# Tuning a nanobody against an HPr family phosphocarrier protein

The target was an HPr family phosphocarrier protein from Bacillaceae: MNNLIELEVMLTEKQTVVELSQCLQSYKAEIYLQKVLNGVVHEVNLKSLLGLINVRLKNGDHVTVFAEGPEAAGAVQAVAAFLSGKQRS

The starting nanobody was: QVQLVESGGGLVQPGGSLRLSCAASGILIRHFAVGWYRQAPGKQRELVARSTSGGSTKYADSVKGRFTISRDNDKSTVYLQMNSLKPEDTAVYYCNISFLNYEGTPVRESWGQGTQVTVSS

Predicted complex (target, then binder):
Amino acid sequence: MNNLIELEVMLTEKQTVVELSQCLQSYKAEIYLQKVLNGVVHEVNLKSLLGLINVRLKNGDHVTVFAEGPEAAGAVQAVAAFLSGKQRS
Amino acid sequence: QVQLVESGGGLVQPGGSLRLSCAASGILIRHFAVGWYRQAPGKQRELVARSTSGGSTKYADSVKGRFTISRDNDKSTVYLQMNSLKPEDTAVYYCNISFLNYEGTPVRESWGQGTQVTVSS
Repeated sequence: MNNLIELEVMLTEKQTVVELSQCLQSYKAEIYLQKVLNGVVHEVNLKSLLGLINVRLKNGDHVTVFAEGPEAAGAVQAVAAFLSGKQRS
Repeated sequence: QVQLVESGGGLVQPGGSLRLSCAASGILIRHFAVGWYRQAPGKQRELVARSTSGGSTKYADSVKGRFTISRDNDKSTVYLQMNSLKPEDTAVYYCNISFLNYEGTPVRESWGQGTQVTVSS
């Protein structure tokens, strides 16, 4: 089971990053996203709502999501489902 | 896009030293395993040294005590200090950055183009 995934962000209009961050709090894992913006790599801890807001995820963004810890693979799958538009906001 | 560029190779006499560098762009390496591999002509690529994100290191038996892997996460750069070089160390040296799953298996890898190290009198 992979605990790293590369994906294109595809959020629905009903989804909010608050819901993503809240969903992730219960996972026993540290969960990160890296995104290249203007040649600079930005990393955010997805349990940090402020960080998640500041990275300004937009549809069409290519991101790398990875996690460490006992529940890392499940956490990555949850993020992938949310960011691909399959999870309700 | 992740790019790895090795430098520091060259020609050195037996007993000499070299320091290899690998500059990574497009990635922050703090949570990734980093490593050096080498391939001599006609041989398979082999692990030389690896450092996990947690700081654990592993070395090939043939280089233990002579080579030291290190990294600078702030500069996204990986190093290999090579001391007491021998002719059998002659090879192309490749930088590798990988993410390891929970079981320690690489699930994502990036490779450099390599830098030649030649040890000859």

Residues are numbered sequentially along each chain, without an antibody numbering scheme. Every structure and binding outcome here came from prediction, and none was measured.

The site spanned the target's strands and adjoining loops. From the nanobody's CDR1, Leu28 lay against target Gln34 and Val41, with a backbone hydrogen bond to Gln34. His31 rested on target Tyr32, Phe66 and Glu68, and Phe32 on target Leu4 and Phe66. Target Glu43 made a salt bridge with Arg30 and a hydrogen bond with His31. From CDR3, Phe99 covered target Asn3, Leu4, Phe66 and Glu68, while Arg108 leaned on target Leu4 and paired with Glu6.

Each variant was made from the incumbent, the best design up to that point. All mutations were in the nanobody.

## 1. Histidine 31 to glutamate, asparagine 101 to serine

Predicted binding was far weaker with these two mutations. His31 had sat among target Tyr32, Phe66, Glu68 and Glu43, whereas Asn101 in CDR3 only grazed target Met1 and Asn3. The variant had no reliable pose. A carboxylate between two target glutamates was a plausible cause, though the serine was not tested separately.

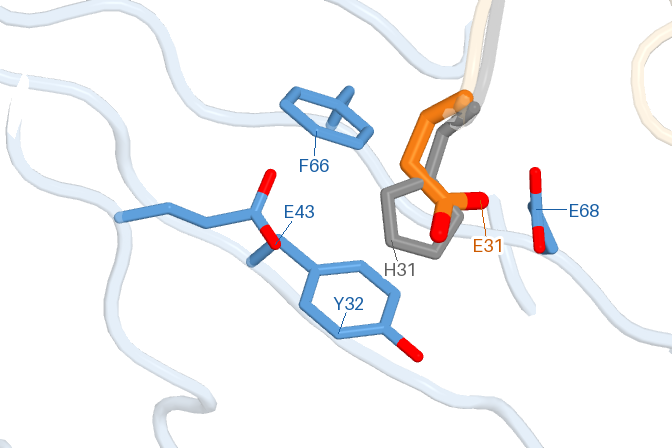
Histidine 31 to glutamate, laid onto the earlier pose, with the old side chain gray, the new one orange, and target Tyr32, Glu43, Phe66 and Glu68 blue. Dashes in these pictures mark polar contacts in a single prediction; the discussion ignores those that don't recur across predictions.

## 2. Glycine 26 to aspartate, arginine 108 to proline

This pair weakened predicted binding and left the pose uncertain. Proline could not reproduce the arginine's salt bridge to target Glu6 and may have distorted CDR3. In CDR1, aspartate put a charge where glycine had skimmed the nonpolar target Val36 and Val41. Either could have contributed.

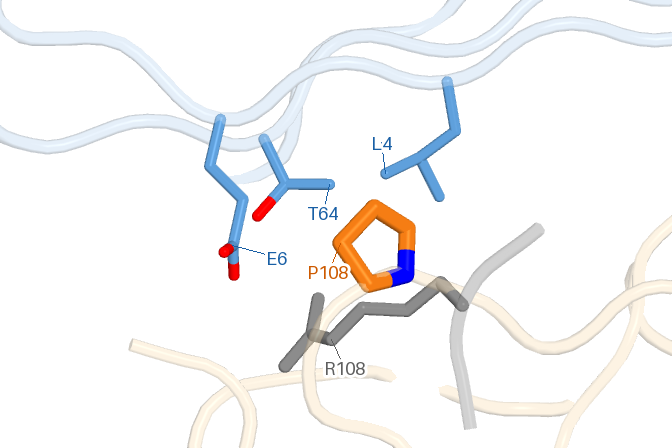
Arginine 108 to proline, with target Leu4, Glu6 and Thr64.

## 3. Glycine 26 to leucine

Leucine at 26 left predicted binding about the same. It settled against target Gly39 in place of the glycine's faint contacts with Val36 and Val41. There was evidently room for a side chain, but this one brought no clear benefit and was not kept.

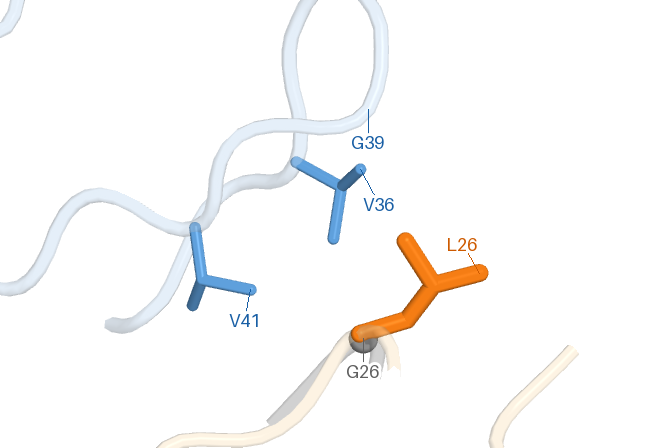
Glycine 26 to leucine, beside target Val36, Gly39 and Val41.

## 4. Isoleucine 27 to methionine, leucine 28 to tryptophan

These neighbouring CDR1 mutations gave much weaker predicted binding, and the complex could not be modelled with confidence. Ile27 had scarcely reached target Gln34 and Val41, while Leu28 fitted against both. The bulky indole may have displaced the backbone from its hydrogen bond to Gln34, although methionine could also have unsettled the loop.

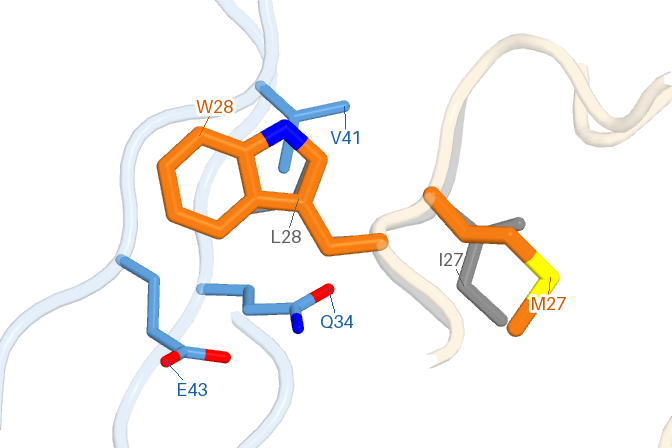
Leucine 28 to tryptophan and isoleucine 27 to methionine, with target Gln34, Val41 and Glu43.

## 5. Leucine 28 to tyrosine, asparagine 101 to glutamine

Predicted binding hardly moved with this combination. Tyr28 preserved the backbone hydrogen bond to target Gln34 and lay against Val41 and Glu43, so an aromatic ring could be accommodated here. Gln101 formed a hydrogen bond to the backbone of target Asn3. With no net gain, the starting design remained the incumbent.

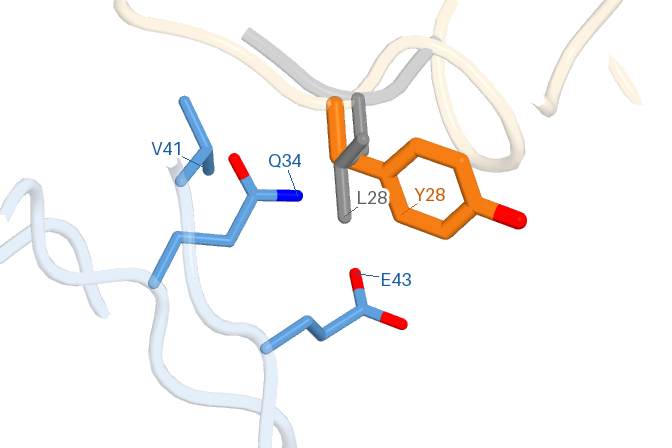
Leucine 28 to tyrosine, with target Gln34, Val41 and Glu43.

## 6. Phenylalanine 99 to leucine, valine 107 to leucine

With these two leucines in CDR3, predicted binding was far weaker, and no dependable pose emerged. Phe99 had spanned target Asn3, Leu4, Phe66 and Glu68, while Val107 only brushed target Asn2 and Asn3. Loss of the ring seemed the likelier cause, since leucine offers no broad, flat face, but the pairing left that unproven.

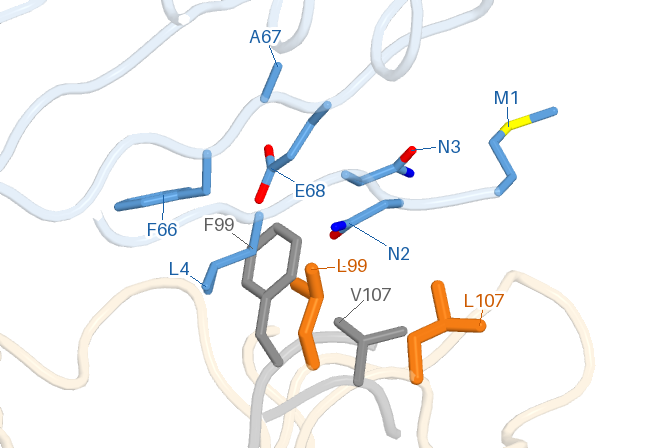
Phenylalanine 99 to leucine and valine 107 to leucine, with target Met1 through Leu4 and Phe66 through Glu68.

## 7. Tyrosine 102 to asparagine

This single CDR3 mutation made predicted binding far stronger, and the variant became the incumbent. Tyrosine had made only glancing contact with target Asn3, Gly69 and Pro70. Asparagine formed a hydrogen bond to the backbone of Gly69, in a target loop. The gain may have come from that bond, from removing a large ring that contributed little, or from both.

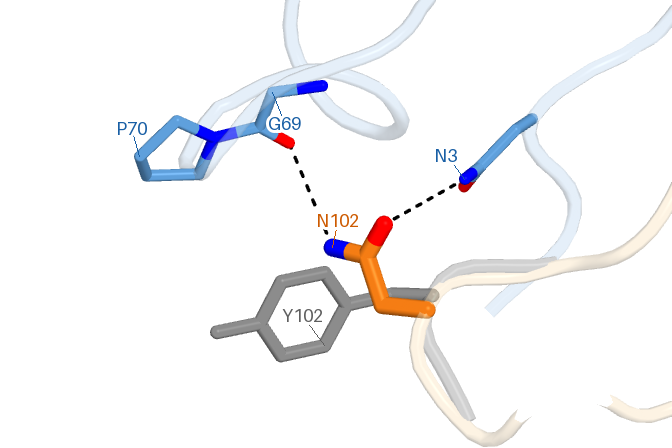
Tyrosine 102 to asparagine, near target Asn3, Gly69 and Pro70.

## 8. Arginine 30 to asparagine, arginine 108 to lysine

Replacing both arginines left predicted binding essentially unchanged, so the incumbent stayed. Asn30 gave up the salt bridge to target Glu43 and hardly reached that residue. Lys108 kept both the contact with target Leu4 and the salt bridge to Glu6. The charge pair at position 30 therefore looked dispensable.

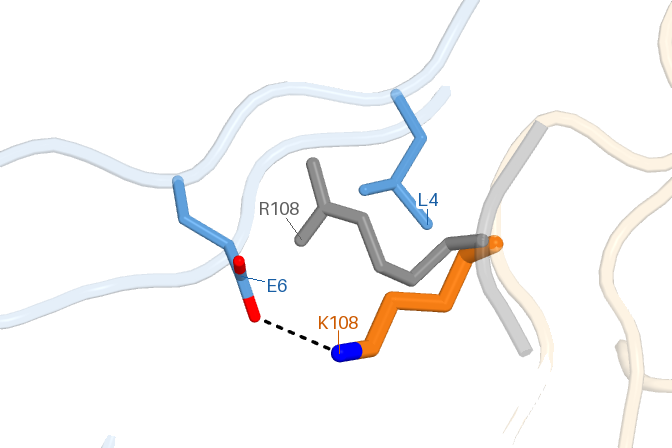
Arginine 108 to lysine, with target Leu4 and Glu6.

## 9. Glycine 26 to tyrosine, arginine 108 to lysine

Stronger predicted binding followed, and both mutations joined Asn102 in the incumbent. Tyr26 rested on target Val36, which glycine had only skimmed, while Lys108 again held target Leu4 and Glu6. Covering the valine with a ring was an attractive explanation, but neither mutation was tried alone.

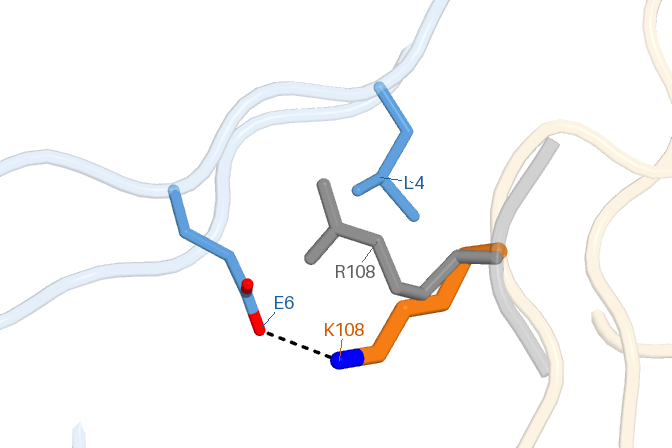
Arginine 108 to lysine in this variant, beside target Leu4 and Glu6.

## 10. Alanine 33 to glycine

Removing this methyl group strengthened predicted binding, and Gly33 was carried forward. Neither alanine nor glycine made a consistent contact with the target. Nearby, the nanobody's His31 regained its hydrogen bond to target Glu43, which had lapsed since the starting design. The effect was presumably indirect, perhaps through extra backbone freedom that let CDR1 settle.

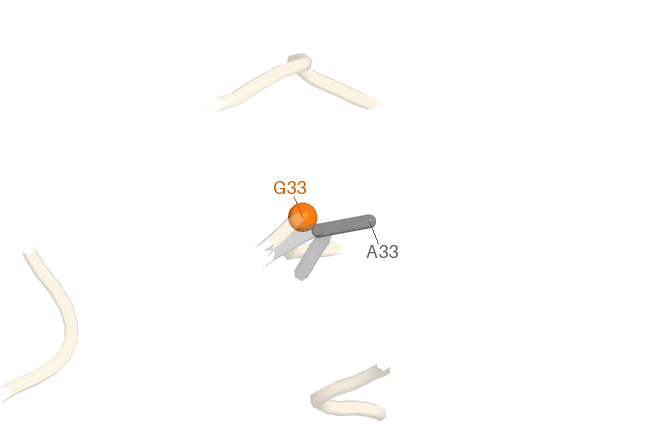
Alanine 33 to glycine, with no target residue near enough to draw.

## 11. Tyrosine 26 to phenylalanine

Predicted binding was about equal with phenylalanine, and tyrosine was retained. Both rings lay on target Val36, suggesting that the hydroxyl added little to this nonpolar contact.

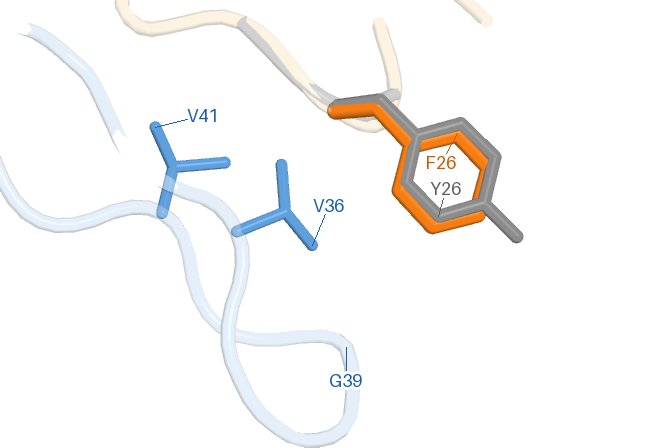
Tyrosine 26 to phenylalanine, with target Val36, Gly39 and Val41.

## 12. Phenylalanine 32 to asparagine

This mutation alone made predicted binding far weaker. Phe32 had covered target Leu4 and Phe66, the same hydrophobic patch used by the nanobody's Phe99, and without it no convincing pose was found. A small polar amide probably could not replace the ring against those side chains.

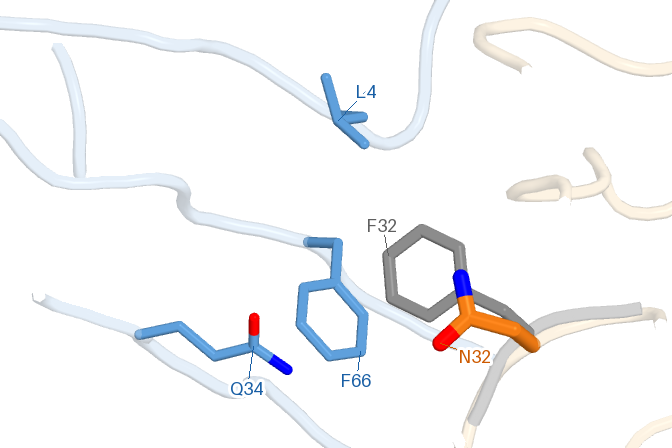
Phenylalanine 32 to asparagine, with target Leu4, Gln34 and Phe66.

## 13. Asparagine 102 to leucine, valine 107 to threonine

The pair made no appreciable difference to predicted binding and was not adopted. Leu102 lost the hydrogen bond to target Gly69 and only grazed it and Pro70. Thr107 exchanged the valine's contact with target Asn2 for a hydrogen bond to Asn3, and the nanobody's Phe99 picked up target Ala67. Either these gains offset the loss, or the Gly69 bond mattered less than being rid of tyrosine at 102.

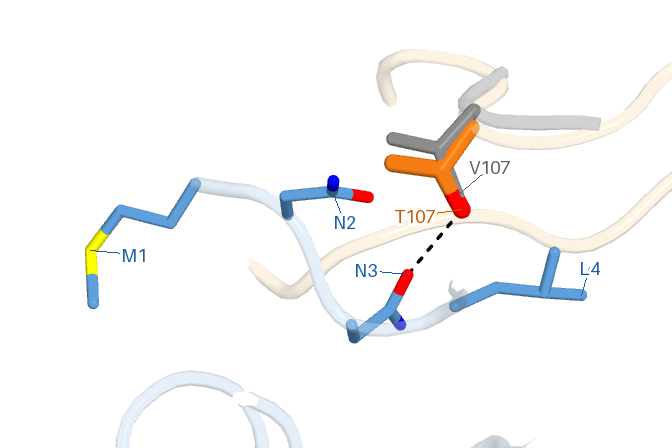
Valine 107 to threonine, alongside target Met1, Asn2, Asn3 and Leu4.

## 14. Asparagine 102 to aspartate, lysine 108 to glutamine

Predicted binding became much weaker in this variant. Asp102 no longer bonded to the backbone of target Gly69, and Gln108 stayed on target Leu4 without the salt bridge to Glu6. Two other hydrogen bonds disappeared, from His31 to target Glu43 and from Asn101 to the backbone of target Met1. Both mutations made the nanobody more negative against a site rich in glutamate, which may have mattered more than any one lost bond.

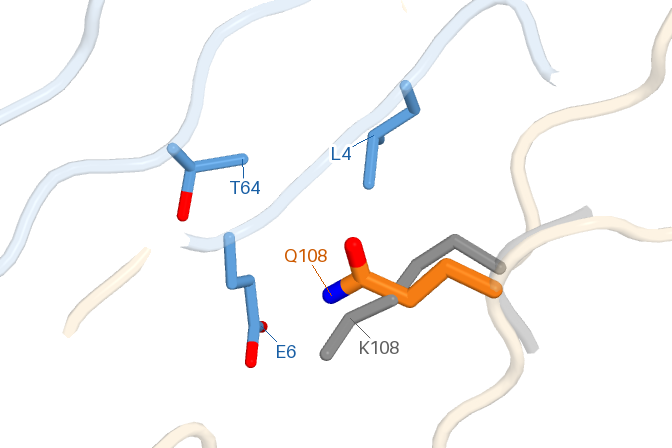
Lysine 108 to glutamine, with target Leu4, Glu6 and Thr64.

## 15. Leucine 28 to asparagine, phenylalanine 32 to serine

These polar substitutions produced far weaker predicted binding, with no trustworthy pose. They removed the nonpolar side chains covering target Val41 on one side and Leu4 and Phe66 on the other. Losing Phe32 had already been enough for a large drop in variant 12, so the cost of Asn28 could not be judged.

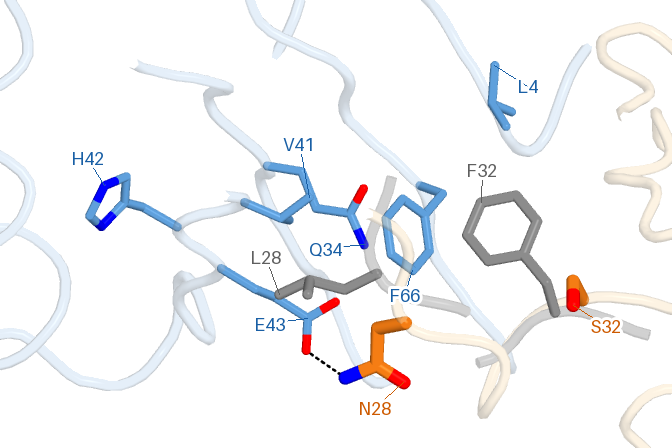
Leucine 28 to asparagine and phenylalanine 32 to serine, with target Leu4, Gln34, Val41, His42, Glu43 and Phe66.

## 16. Leucine 28 to isoleucine, lysine 108 to tryptophan

Together these gave stronger predicted binding, and both were kept. Ile28 retained the backbone hydrogen bond to target Gln34 and lay along Val41, His42 and Glu43. Trp108 rested on target Leu4 but gave up the salt bridge to Glu6, and the bridge from Arg30 to target Glu43 also went. Better packing at one or both positions presumably outweighed the lost charge pairs.

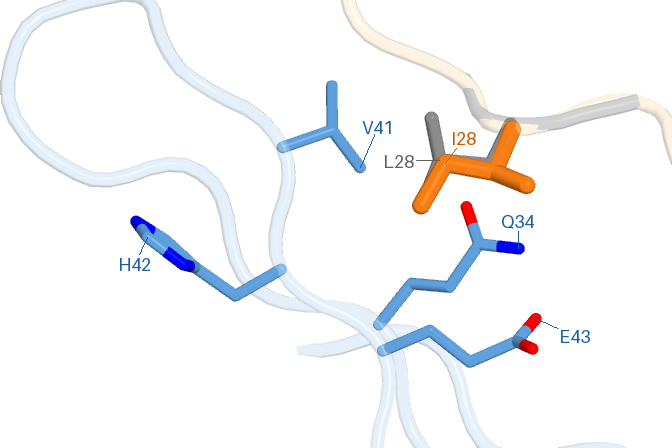
Leucine 28 to isoleucine, with target Gln34, Val41, His42 and Glu43.

## The final design

Variant 16 was the best overall, with a confidently modelled interface and far stronger predicted binding than the start. It carried glycine 26 to tyrosine, leucine 28 to isoleucine, alanine 33 to glycine, tyrosine 102 to asparagine and, by way of lysine, arginine 108 to tryptophan.

Its sequence was: QVQLVESGGGLVQPGGSLRLSCAASYIIIRHFGVGWYRQAPGKQRELVARSTSGGSTKYADSVKGRFTISRDNDKSTVYLQMNSLKPEDTAVYYCNISFLNNEGTPVWESWGQGTQVTVSS

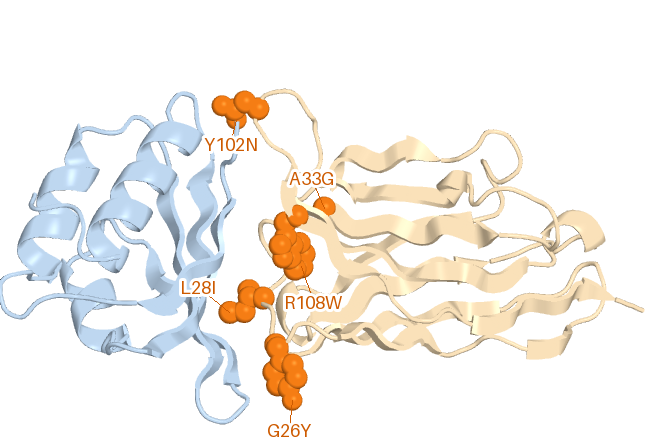
The final complex, with the target pale blue, the nanobody pale orange and the side chains that differ from the start as orange spheres.

## What this target wants from a binder

The predictions favored an aromatic core, with the nanobody's Phe32 and Phe99 over target Leu4 and Phe66, and His31 against target Tyr32 and Phe66. Every variant that replaced one of these three fared far worse, although only Phe32 was changed alone.

Around that core, they favored a ring at 26 on target Val36, either tyrosine or phenylalanine, and glycine at 33. Isoleucine at 28, along target Val41 to Glu43 with its backbone bonded to Gln34, was favored jointly with tryptophan at 108 on target Leu4. Neither starting salt bridge was needed in that combination.

At the target's loops, the models preferred asparagine to tyrosine at 102, next to target Gly69, and tolerated leucine there alongside Thr107. CDR3 also held the target's N terminus, through hydrogen bonds from the Leu100 backbone to Asn3 and from Asn101 to the Met1 backbone, with Val107 against Asn2.

The clearest thing to avoid was a small polar residue at 32. On the less certain evidence of paired mutations, the predictions also disfavored acidic residues at 26, 31 and 102, tryptophan at 28, leucine at 99, and proline or glutamine at 108.